# Minibinder variants against a phage tail protein

The target is a phage tail protein.

Target sequence: MTAQKGSAFLLKIGDGGQPLAYDTVAGLRTTQLSINGDTVVVTHKESGGWRELLSGAGTRSVSVSAAGIFLGSSAEAKVQSHALAGTIDDYELSFEDGAKLRGRFLVQRLDYAGDFNGERNYTLQLESSGAVLAV

Starting binder sequence: DLNRESEEAAEFIESEKELIKYLESINPDIRILSLKVKKNKFTLKHVSKDNPYPRSISGKGPKPVSLKKAYVYVIQMHRRASQ

All structures and effects on binding described here are computed predictions, not measurements.

## R80E and A81I

This variant scores above the starting design and becomes the current lead. In the binder's third helix, Arg80 only grazes target Gln80, whereas Glu80 forms a salt bridge with target Arg120. Next door, Ala81 hardly reaches the target, but the larger Ile81 rests against its Gln80, Leu84 and Tyr112. Charge pairing and fuller hydrophobic contact probably both help, though their shares cannot be separated.

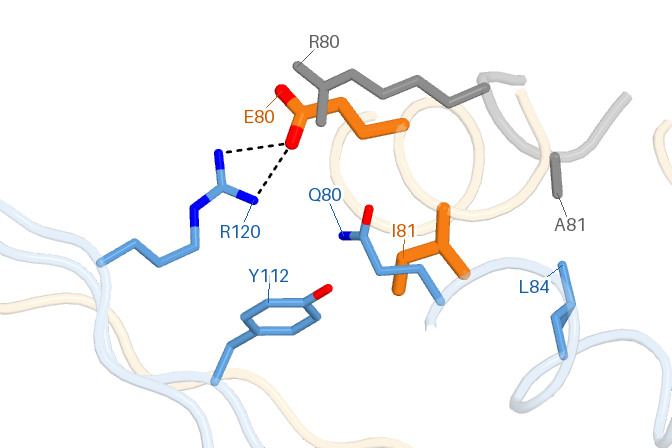
A81I and R80E near target Gln80, Leu84, Tyr112 and Arg120, with the old binder laid onto the new pose, old side chains in gray, new ones in orange and target residues in blue. Here and below, any dashes link polar atoms that lie close in one sampled model; only those that persist from model to model count as bonds in the text.

## P62K and I81M

The pair scores far above the current lead, and both substitutions are carried forward. In the loop after the binder's third strand, Pro62 lies against target Asp115, while Lys62 meets Gly114 instead. Binder Met81 keeps the packing partners of isoleucine and adds a hydrogen bond from its backbone to target Ser81. A loop freed from proline's ring, a more pliable side chain at 81, or both may allow a closer fit.

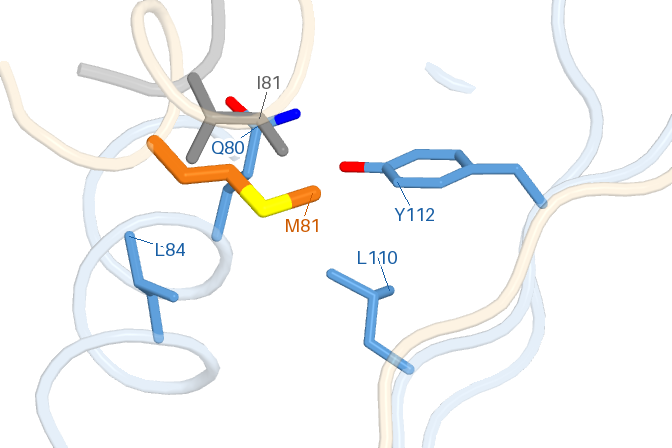
I81M among target Gln80, Leu84, Leu110 and Tyr112.

## I57P and K62R

This variant scores far below the current lead and is set aside. It cannot be placed reliably on the target, so its contacts are unknown. In the lead, Ile57 covers target Ala83 and Leu84 from the binder's third strand, which pairs with the target backbone from Gln108 to Gly114. Proline lacks an amide hydrogen and tends to distort strands, making it a likelier cause than the conservative change at 62.

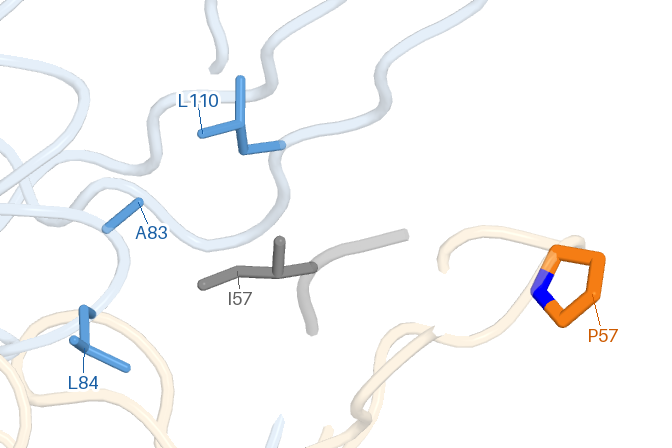
I57P laid onto the earlier pose, with target Ala83, Leu84 and Leu110.

## P52K and Y53I

The result is about level with the current lead, which stays in place. Neither proline nor lysine at binder loop position 52 makes a lasting contact, and Ile53 leans on target Leu106 just as Tyr53 does. The aromatic ring and hydroxyl appear dispensable for that contact.

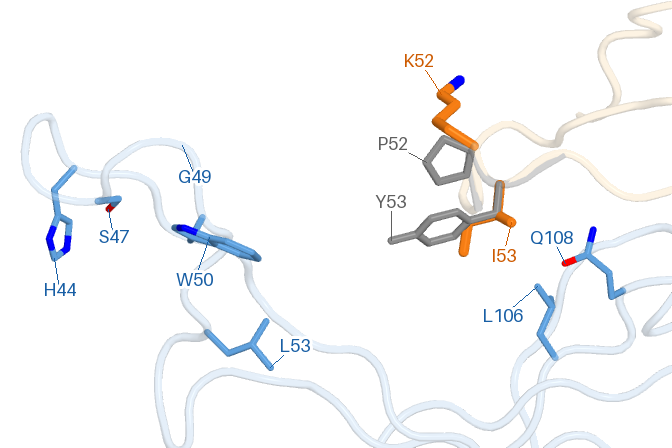
Y53I and P52K with target His44, Ser47, Gly49, Trp50, Leu53, Leu106 and Gln108.

## Y53V and R55M

Together these score above the current lead, and the variant takes its place. Binder Val53 still touches target Leu106. On the third strand, Met55 keeps arginine's packing against target Gly86, Leu106 and Gln108 but gives up its hydrogen bonds to the Ala83 and Leu84 backbone. Binder Asn51 also eases away from target Gly86. Lost contacts do not explain a gain, although an uncharged side chain may better suit this largely nonpolar patch.

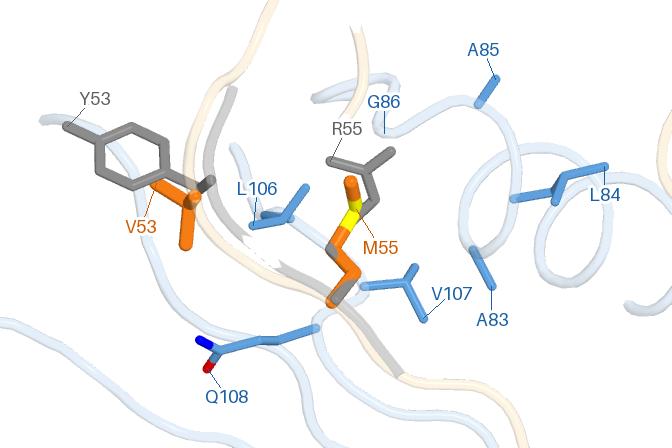
R55M and Y53V beside target Ala83 to Gly86 and Leu106 to Gln108.

## N40T and N51F

These loop substitutions score far below the current lead and are dropped. Binder Phe51 settles against target Ile88 and Leu106, which asparagine only brushes, while Thr40 loses a faint contact with target Phe116. Elsewhere, binder Lys62 loses its backbone hydrogen bond and packing with target Gly114, and the salt bridge to target Arg120 breaks. The new packing may come at the price of shifting the binder.

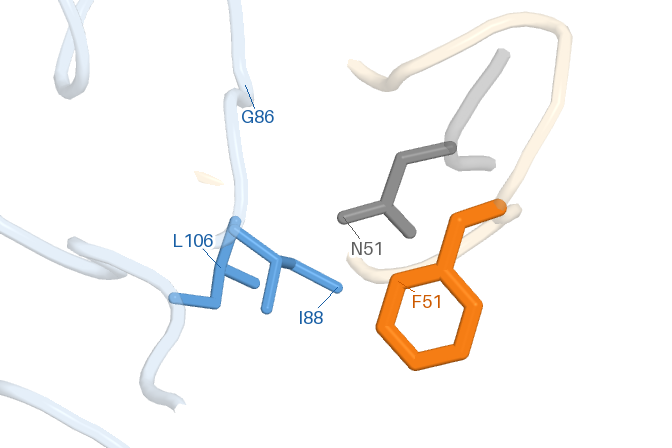
N51F next to target Gly86, Ile88 and Leu106.

## H46F and E80R

The variant scores far below the current lead, with no dependable model of the complex. In the lead, His46 on the binder's second strand hydrogen-bonds to the backbone of target Ala83 and Leu84, which a phenylalanine side chain cannot do. Binder Arg80 would also put a positive charge where glutamate pairs with target Arg120. Either change could account for the fall, and neither is kept.

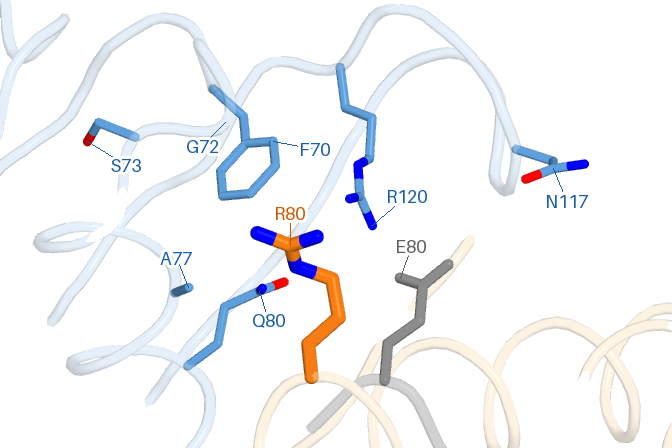
E80R laid onto the earlier pose, with target residues including Gln80, Asn117 and Arg120.

## F42M and M81R

This combination scores far below the current lead and goes no further. Binder position 42, on the second strand, has no stable contact before or after. Arg81 leaves methionine's site on target Gln80, Leu84 and Tyr112 for Ser81 and Ala85, suggesting that a charge is poorly tolerated there. Binder Met77 and His78 lose their respective contacts with target Arg120 and Leu84, and Lys62 its backbone bond, although Asn51 gains contact with target Leu106.

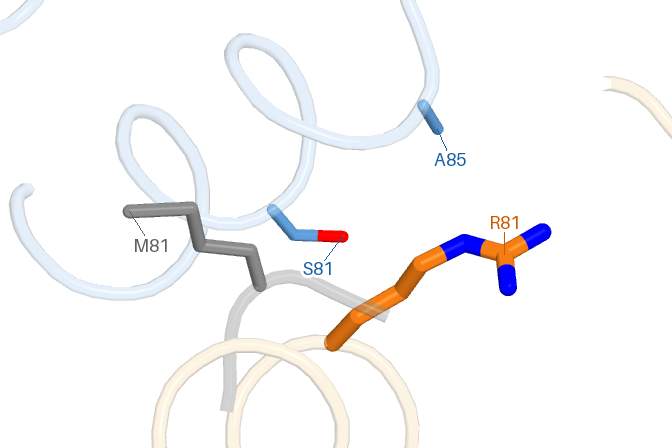
M81R by target Ser81 and Ala85, with the old binder laid onto the new pose.

## H46I and G59F

Scoring far below the current lead, this variant is not retained. Its placement is uncertain, so any explanation rests on the lead's structure. Isoleucine cannot reproduce the side-chain hydrogen bonds of binder His46, and Phe59 adds a large ring to the third strand where glycine just skims target Tyr112.

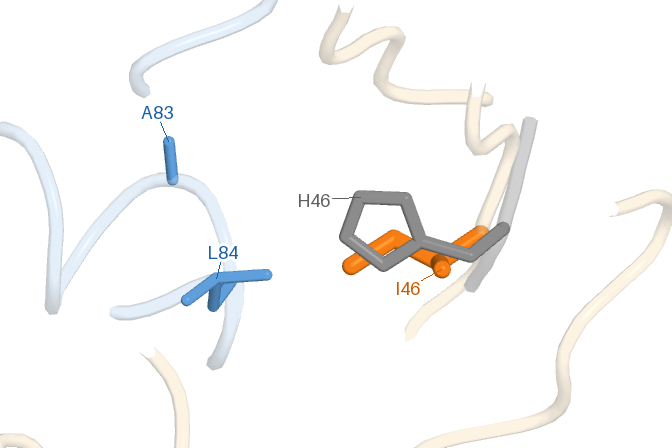
H46I with target Ala83 and Leu84.

## L2E and K60R

The pair scores far below the current lead and is discarded. Binder loop position 2 makes no persistent contact with either residue, and Arg60 on the third strand preserves lysine's backbone pairing with target Tyr112 and Gly114. The visible loss is the backbone bond from binder Lys62 to target Gly114. The contacts do not fully explain so large a drop.

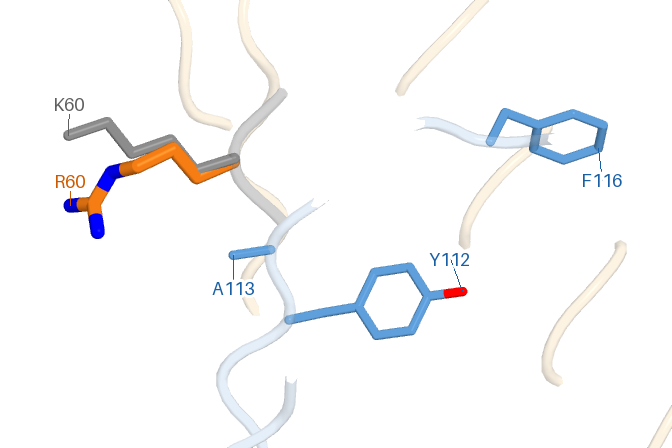
K60R alongside target Tyr112, Ala113 and Phe116.

## G59Y and Q76E

This variant scores far below the current lead, which is unchanged. Binder Tyr59 spreads over target Tyr112 and Gly114 to Phe116, hydrogen-bonding to that loop's backbone. In the third helix, Glu76 meets target Phe116, whereas glutamine grazes Asn117. Yet binder Lys62 parts from target Gly114, and Met77 trades target Arg120 for Gln80. Bulk at 59 may wedge the interface out of position even as it adds contacts.

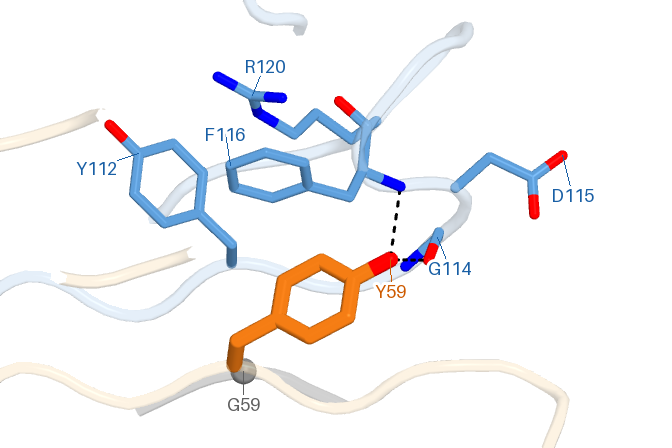
G59Y amid target Tyr112, Gly114, Asp115, Phe116 and Arg120.

## H46N and N51Q

These substitutions score far below the current lead and are left behind. No trustworthy pose emerges. Asparagine can form hydrogen bonds, but it is shorter than binder His46 and may fail to reach the backbone of target Ala83 and Leu84. Binder Asn51 has only glancing contacts in the lead, so position 46 is the stronger suspect, though it is not tested alone.

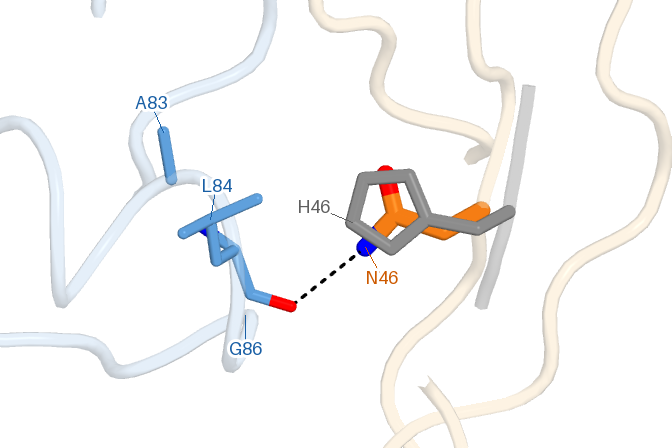
H46N with target Ala83, Leu84 and Gly86.

## S48N and H78N

The variant scores far below the current lead and is not adopted. Locally, little changes: Asn48 on the binder's second strand still bonds to the backbone of target Ala85, and Asn78 in the third helix still touches target Leu84. Farther off, binder Lys62 and Met77 disengage from target Gly114 and Arg120, while new packing appears around target Gln80, Leu84 and Ala85. The binder may be tilting toward the target helix at the loop's expense.

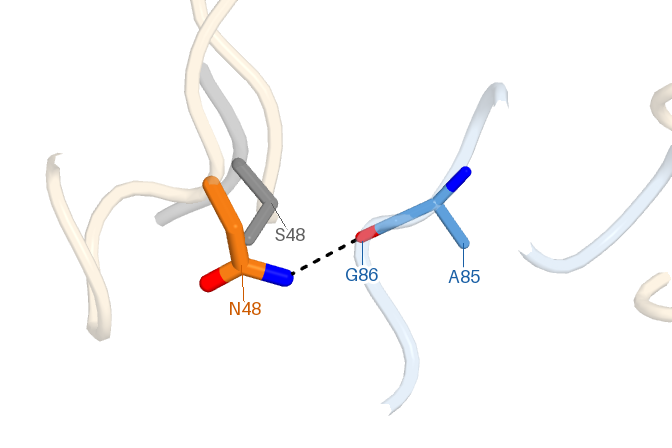
S48N beside target Ala85 and Gly86.

## M55D and G61L

Far below the current lead is where this pair scores, and neither third-strand substitution is kept. The binder has no reliable position on the target. Asp55 would bring a short, charged side chain to methionine's patch on target Gly86, Leu106 and Gln108. Leu61 could crowd target Gly114 and Phe116, which glycine touches lightly.

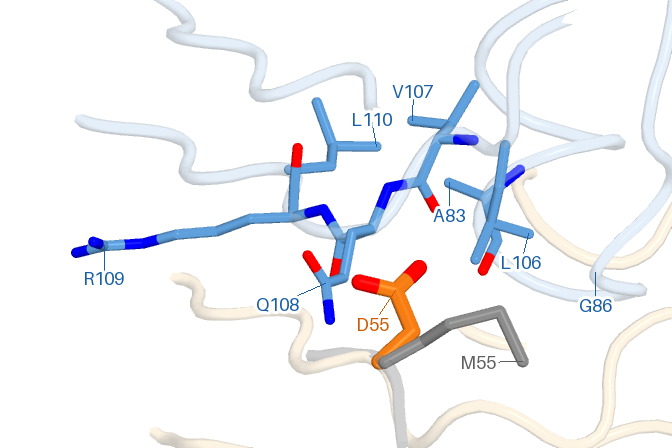
M55D laid onto the earlier pose, with target Ala83, Gly86 and Leu106 to Leu110.

## V53A and P54N

This variant scores about the same as the current lead and does not replace it. Binder Ala53 only just reaches target Leu106, and the backbone hydrogen bond from Pro54 to target Gln108 fades to a slight contact with Asn54. These loop interactions seem to contribute little.

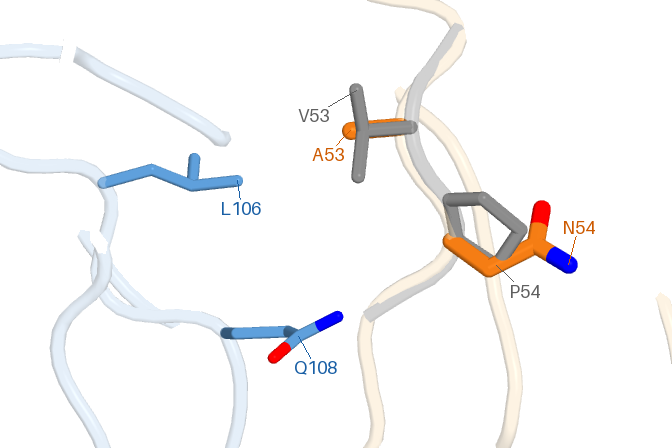
V53A and P54N near target Leu106 and Gln108.

## G61I and E80P

The combination scores below the current lead and is passed over. Binder Ile61 gains packing against target Gly114, Asp115 and Phe116, but neighboring Lys62 loses its hold on Gly114. Binder Pro80 forfeits the salt bridge to target Arg120 and may disturb the third helix, where Met77 also leaves Arg120. These losses appear to outweigh the added packing.

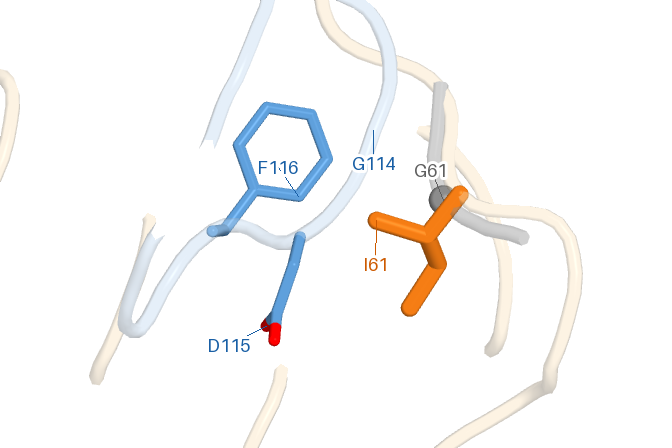
G61I against target Gly114, Asp115 and Phe116.

## I30W and M77W

With both tryptophans, the design scores far below the current lead and is rejected. Its binding mode is unresolved. In the lead, Ile30 on the binder's first strand touches target Leu84, and Met77 in the third helix fits against target Tyr112 and Arg120. One or both sites probably lack room for a bulky, rigid indole.

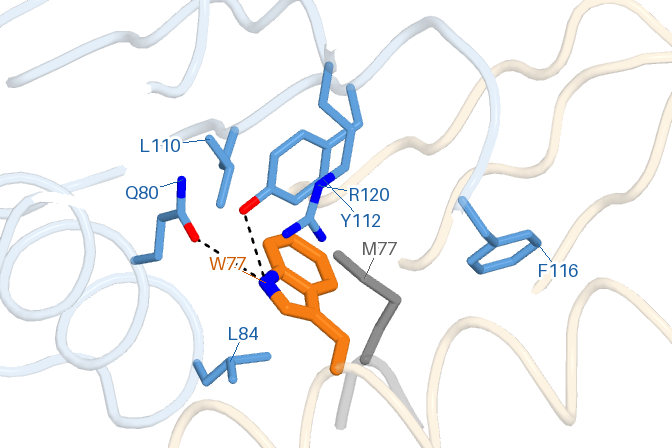
M77W with target Gln80, Leu84, Leu110, Tyr112, Phe116 and Arg120.

## S48T and K60F

This variant scores below the current lead, so neither substitution is taken up. Binder Thr48 touches target Ala85 but lacks serine's hydrogen bond to its backbone, perhaps because the extra methyl turns the hydroxyl away. Binder Phe60 maintains the strand pairing and adds contact with target Ala113. The missing bond or the loss of lysine's charge could be responsible.

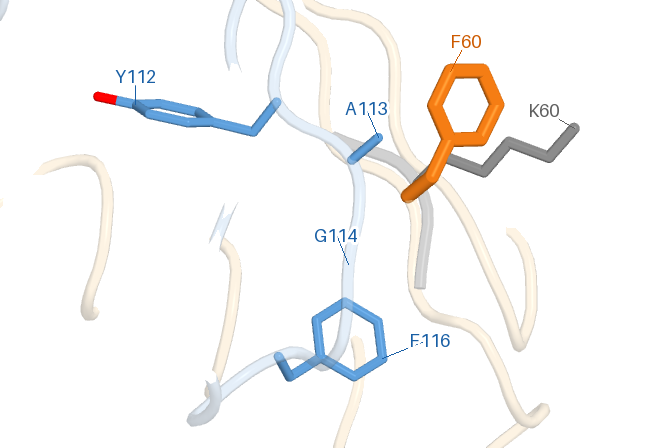
K60F alongside target Tyr112, Ala113, Gly114 and Phe116.

## The design with Y53V, R55M, P62K, R80E and A81M

The best design in the series carries these substitutions. It scores far above the starting design, and its interface is predicted with confidence.

Final binder sequence: DLNRESEEAAEFIESEKELIKYLESINPDIRILSLKVKKNKFTLKHVSKDNPVPMSISGKGKKPVSLKKAYVYVIQMHREMSQ

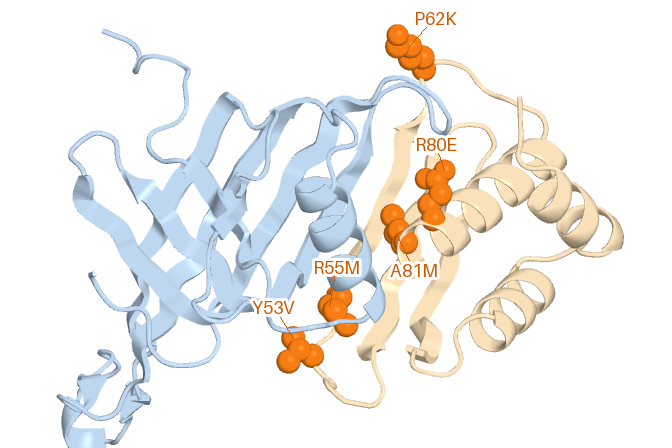
The whole final complex, with the target in pale blue, the binder in pale orange and side chains that differ from the start as orange spheres.

## What this target wants from a binder

The predictions favor a binder strand that pairs with target Gln108 to Gly114 through the backbones of Ser56, Ser58 and Lys60, continuing into the loop at Lys62. Every variant seen to lose the bond between Lys62 and target Gly114 scores below its lead, even when it gains packing elsewhere.

Around target Ala83 to Ala85, the models prefer binder His46 and Ser48 as hydrogen-bond partners, with Ile30, Ile57 and His78 covering target Leu84. They also favor flexible nonpolar side chains at binder positions 55, 77 and 81, and an acidic residue at 80 facing target Arg120. Binder loop positions 52 to 54 appear tolerant.

Because the substitutions come in pairs, preferences at single positions remain inferences. With that caveat, the predictions argue against replacing binder His46, placing proline in the pairing strand or third helix, introducing charge at 55 or 81, and adding bulk at 30, 59, 61 or 77.